A histidine in a loop, just ahead of an arginine-rich helix, marked the site on the target, a PucR family transcriptional regulator from an unclassified Arthrobacter. The binder was an antibody Fv. All structures and binding effects were predicted, not measured, and may be mistaken.

Target, possibly a single domain: MRHGERVNAPAKLSLTSLLLTAKDVPIHDLAAEALGPLQKFDRTNRGELVTTLREYFKLDGSVGAVAESLGLHRNTVRYRLQQITELSGYDPTVTGDRVQLWIALIALELA

Starting Fv: VH: QVQLQQSGPELVRPGVSVKISCKGSGYTSKYDVMHWVKQSHAESLEWIGVISLDDGETNYNQKFKDKATMTVDISSSTAYLELARLTSEDSAIYYCARTRLPTDTIAYWGQGTLVTVSS VL: DIVMTQTPKFLLVSAGDKVTITCKASQSVRRLLTWYQQKPGQSPKLLIYYASYRYAGVPDRFTGSGYGTDFTFTISTVQAEDLAVYFCQQRLNQKYTFGGGTKVEIK

Binder residues are labelled HC (heavy chain) or LC (light chain), and unlabelled residues belong to the target. Numbering is sequential along each chain and follows no antibody scheme. Each trial altered the parent, meaning the best design so far.

In the starting model, HC V33 and HC V50 lay against the histidine, H73, while HC D104 hydrogen-bonded to its backbone. HC Y31 rested on the helix, HC D55 and HC E57 formed salt bridges with R74, and LC R31 paired with E48.

Trial 1, HC S29F in CDR-H1, left predicted binding about the same. The phenylalanine reached Y79, whereas the serine had no steady partner, but this aromatic contact brought no evident benefit and was not kept.

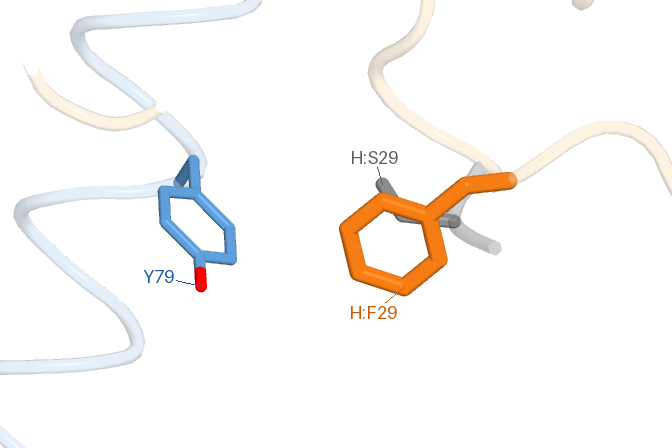
HC S29F beside Y79, with the old side chain in gray, the new in orange and the target in blue. Only one of the repeated predictions is pictured each time, with dashes for its possible hydrogen bonds; the text counts only contacts that most of the models share.

Trial 2 combined HC Y31N + LC L32Y, in CDR-H1 and CDR-L1, with no clear predicted effect. The asparagine still touched N75 and Y79 but gave up the tyrosine's contacts with R78 and Q82. LC L32 had only grazed L70 and G71, while LC Y32 hydrogen-bonded to E48. Losses and gains may have cancelled, and the parent stayed.

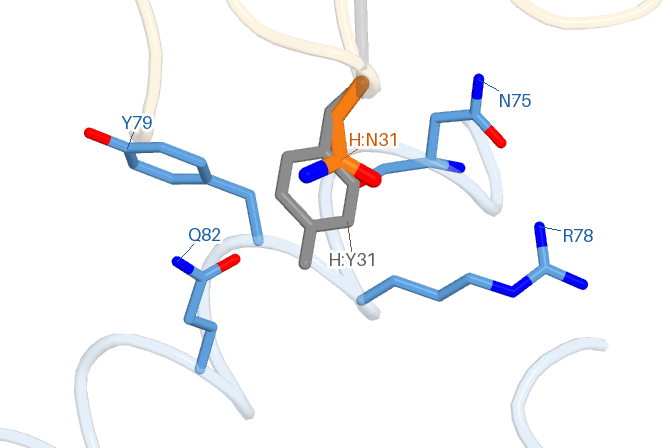
HC Y31N with N75, R78, Y79 and Q82.

In trial 3, HC Y31W + HC D104R gave a large predicted loss. The variant could not be placed reliably, so its contacts were unknown. It enlarged the ring facing the helix and reversed a CDR-H3 charge beside H73 and T76, and either change could have been responsible.

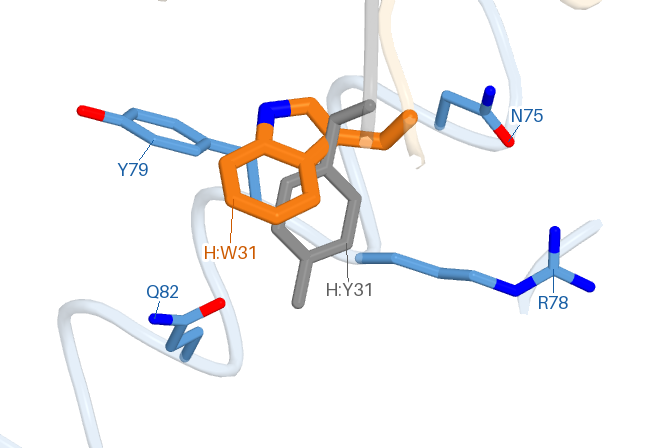
HC Y31W laid onto the parent's pose, near N75, R78, Y79 and Q82.

HC V33M, in CDR-H1, was predicted to be roughly neutral in trial 4. Methionine covered H73 and N75 as valine had. Nearby, contacts were traded: HC S29 met Y79, for example, while HC V50 left H73. The longer side chain seemed to offer no net advantage, and valine was retained.

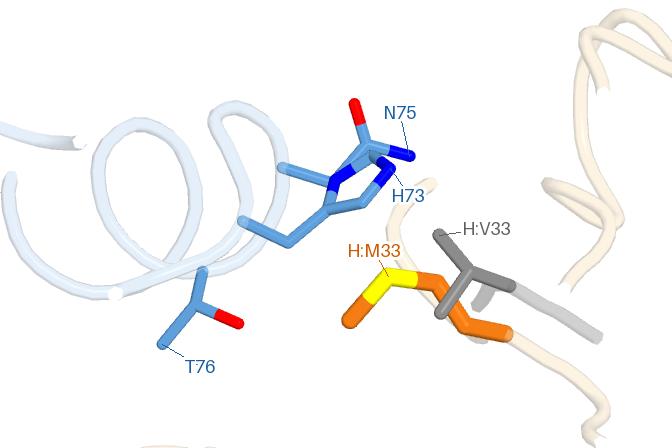
HC V33M with H73, N75 and T76.

Trial 5, HC T103E in CDR-H3, produced a predicted gain and became the parent. Both side chains only brushed L72 and R80, and LC Y50 lost its hydrogen bond to E48, so direct contacts did not explain the result. Longer-range attraction between glutamate and the arginine-rich helix was one possibility.

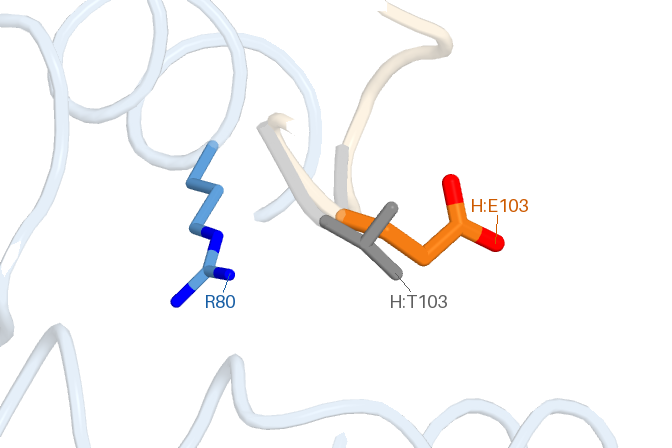
HC T103E near R80.

Trial 6 added HC T99V + HC P102N, both in CDR-H3, and predicted binding was stronger. HC position 99 had no steady target contact before or after. At HC position 102, asparagine preserved proline's contact with Y79 and backbone hydrogen bond to R80, reached F41, and hydrogen-bonded to Q83, where proline had merely packed. A hydrogen bond to T76 also passed from HC D104 to the backbone of HC L101. Pairing an amide with Q83 plausibly helped, although neither change was tested alone. Both were carried forward.

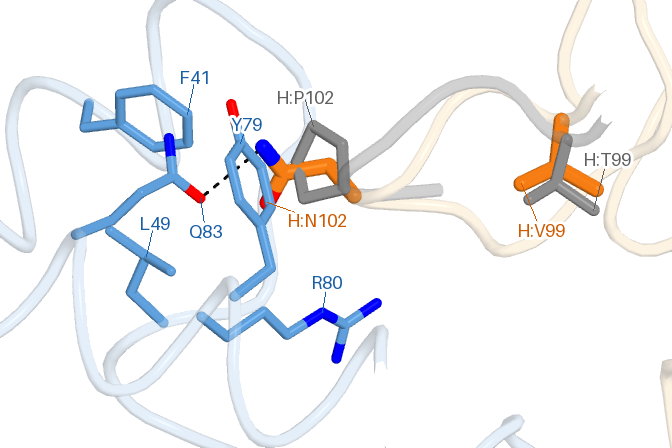
HC T99V + HC P102N with F41, L49, Y79, R80 and Q83.

The trial 7 variant, HC D104R + LC R31Q, was expected to be a much weaker binder. No dependable complex emerged. The changes removed both the aspartate that held the H73 backbone and the CDR-L1 charge that paired with E48, and their effects could not be separated.

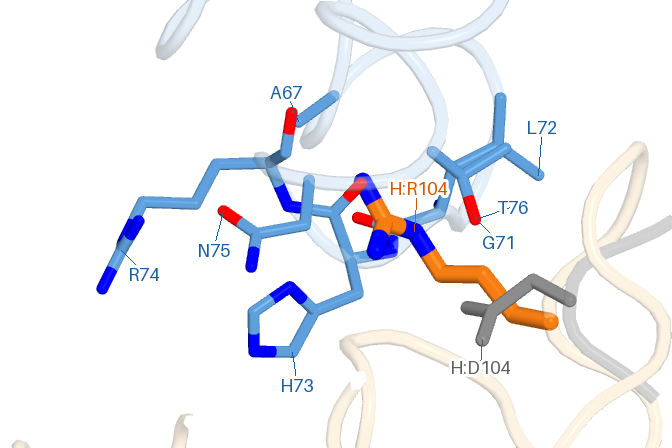
HC D104R laid onto the parent's pose, near A67 and G71 through T76.

Trial 8, HC Y31W + LC R91L, brought a large predicted loss, again without a reliable placement. In the parent, LC R91 of CDR-L3 hydrogen-bonded to the G71 backbone, which a leucine side chain cannot do. Tryptophan may also have fitted poorly against the helix, but it was never tried by itself.

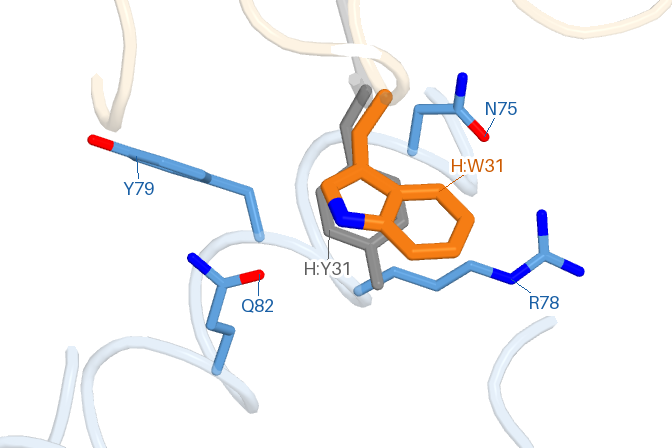
HC Y31W superimposed on the parent's pose, with N75, R78, Y79 and Q82.

With HC D104T alone, in trial 9, predicted binding was far weaker. The model gave no trustworthy pose, but this trial isolated the position. Aspartate had nestled against L72, H73 and T76, and its carboxylate probably accepted the H73 backbone hydrogen bond in a way that neutral, branched threonine could not match.

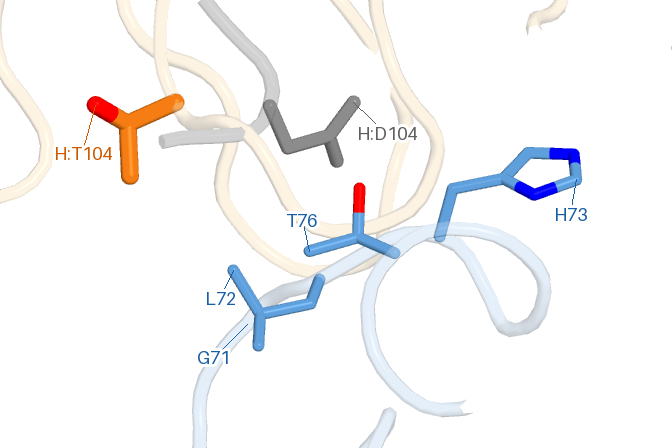
HC D104T laid onto the parent's pose, with G71, L72, H73 and T76.

Trial 10, HC L53D + LC L32I, in CDR-H2 and CDR-L1, yielded a predicted gain, and both changes entered the parent. The contacts offered no explanation. HC position 53 had no steady partner in either form, isoleucine skimmed L70 and G71 as leucine had, and some CDR-H3 packing on Y79 and H73 was lost. Extra negative charge may have suited the basic helix, but neither change could be credited separately.

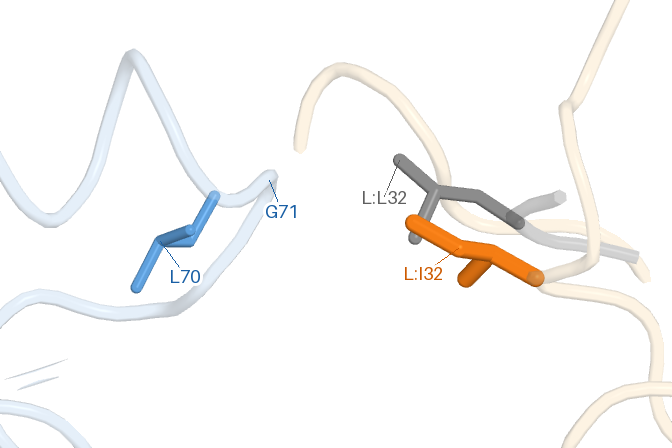
LC L32I beside L70 and G71.

In trial 11, LC R54G in CDR-L2 made little predicted difference and was not kept. The position lay at the fringe of the interface, scarcely reaching R46 with or without its side chain.

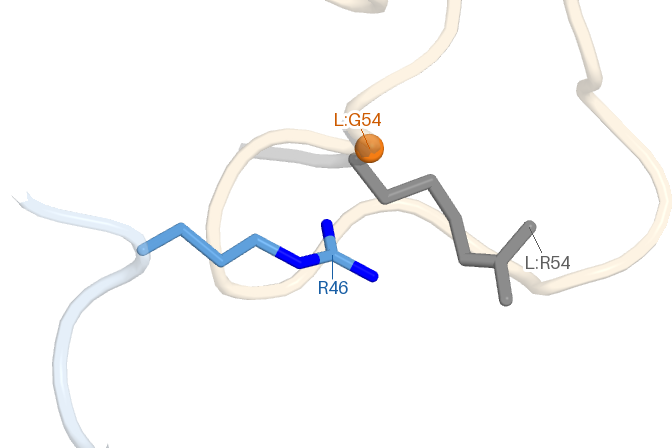
LC R54G near R46.

Trial 12, LC R54K, likewise left predicted binding level with the parent, which stayed. Lysine retained the charge and the marginal approach to R46, while HC S29 lost touch with Y79. Together with the glycine result, this suggested that the LC R54 side chain contributed little.

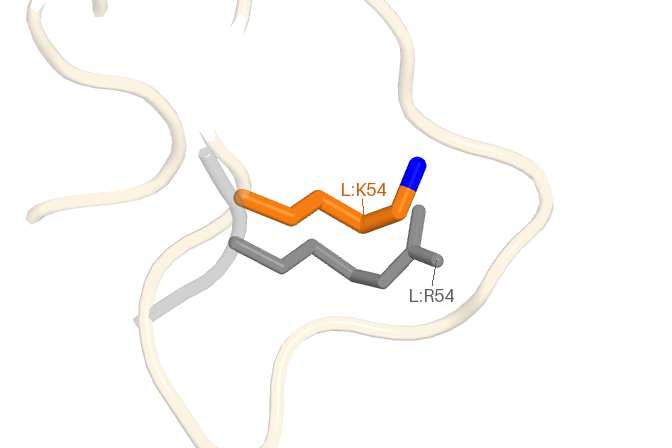
LC R54K, with no target residue close enough to be drawn.

Trial 13 paired HC D104G + LC R30Y and showed a large predicted loss. Glycine lost the hydrogen bond to the H73 backbone and barely reached T76. In CDR-L1, LC R30 had only skirted S69, L70 and G71, and the tyrosine found no steady partner. New hydrogen bonds elsewhere, to H73 and E48, did not compensate. Given trial 9, the missing aspartate was the likelier cause.

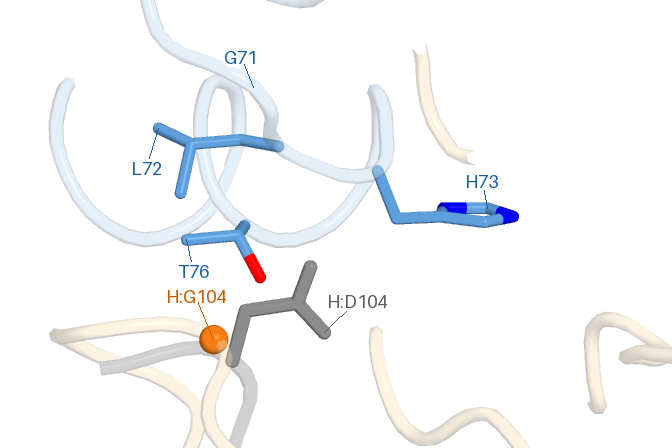
HC D104G with G71, L72, H73 and T76.

HC Y31G, in trial 14, was expected to make a far weaker binder. The backbone hydrogen bond to N75 survived, but the ring's packing against N75, R78 and Y79 disappeared, as did a hydrogen bond from HC D54 to N75. This single change suggested that the helix face needed to be covered by a side chain.

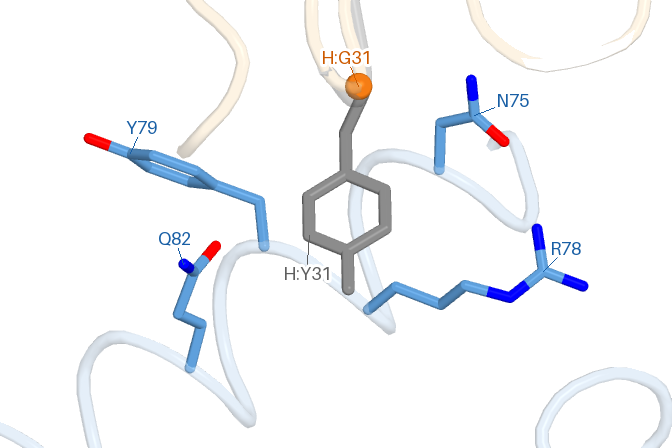
HC Y31G with N75, R78, Y79 and Q82.

For HC Y31N + LC Q94M, in trial 15, predicted binding was much weaker. Asparagine touched N75 and Y79 and hydrogen-bonded to Q82, but lost the R78 contact and the backbone bond to N75. In CDR-L3, methionine lay against L72 and H73 as glutamine had. Because HC Y31N had been tolerated in trial 2, the different accompanying change or the different parent probably mattered.

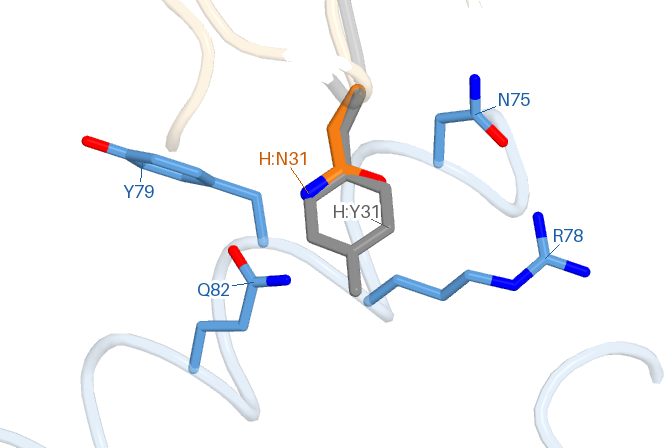
HC Y31N facing N75, R78, Y79 and Q82.

Trial 16, HC Y31R + HC S52N, resulted in a predicted loss. Arginine kept the backbone bond to N75 and the packing on R78 and Y79, but placed its positive charge close to that of R78. In CDR-H2, asparagine hydrogen-bonded to H73, whereas serine had engaged R74. Repulsion, the exchanged bond or both could have accounted for the result.

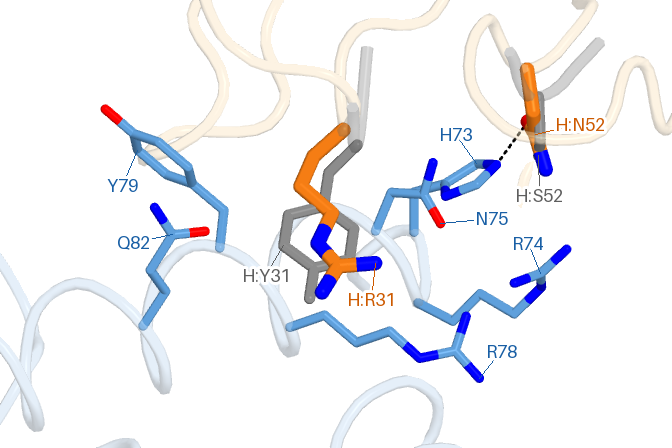
HC Y31R + HC S52N with H73, R74, N75, R78, Y79 and Q82.

The best design came from trial 10 and carried HC L53D + HC T99V + HC P102N + HC T103E + LC L32I. It was expected to be a much stronger binder than the starting Fv, and its interface was modelled with confidence.

Final Fv: VH: QVQLQQSGPELVRPGVSVKISCKGSGYTSKYDVMHWVKQSHAESLEWIGVISDDDGETNYNQKFKDKATMTVDISSSTAYLELARLTSEDSAIYYCARVRLNEDTIAYWGQGTLVTVSS VL: DIVMTQTPKFLLVSAGDKVTITCKASQSVRRILTWYQQKPGQSPKLLIYYASYRYAGVPDRFTGSGYGTDFTFTISTVQAEDLAVYFCQQRLNQKYTFGGGTKVEIK

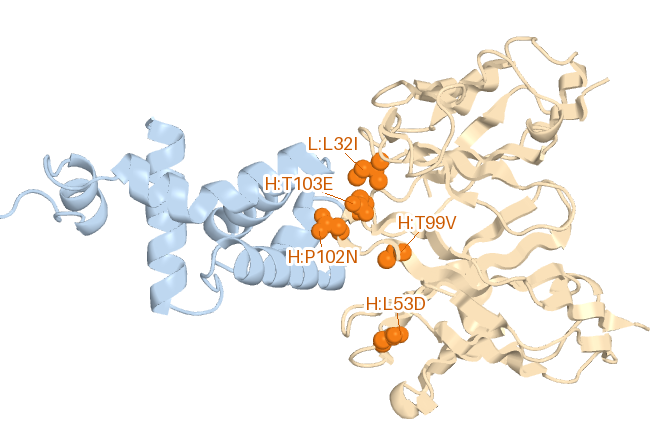
The final complex, with the target in pale blue, the binder in pale orange and side chains that differ from the start as orange spheres.

Overall, the predictions favored an aspartate at HC position 104 to hydrogen-bond with the H73 backbone, and a tyrosine at HC position 31 to cover N75, R78 and Y79. They also favored an acidic surface toward the basic helix: HC D55 and HC E57 paired with R74, though neither was varied, and HC E103 helped without close contact. An asparagine at HC position 102, reaching F41 and Q83, was favored together with HC V99, as was HC D53 together with LC I32. Either valine or methionine served at HC position 33 against H73, while LC R31 and LC R91 supplied polar links to E48 and G71. The predictions argued against replacing HC D104 or stripping the side chain from HC Y31 and, less certainly, against putting tryptophan or a positive charge next to R78.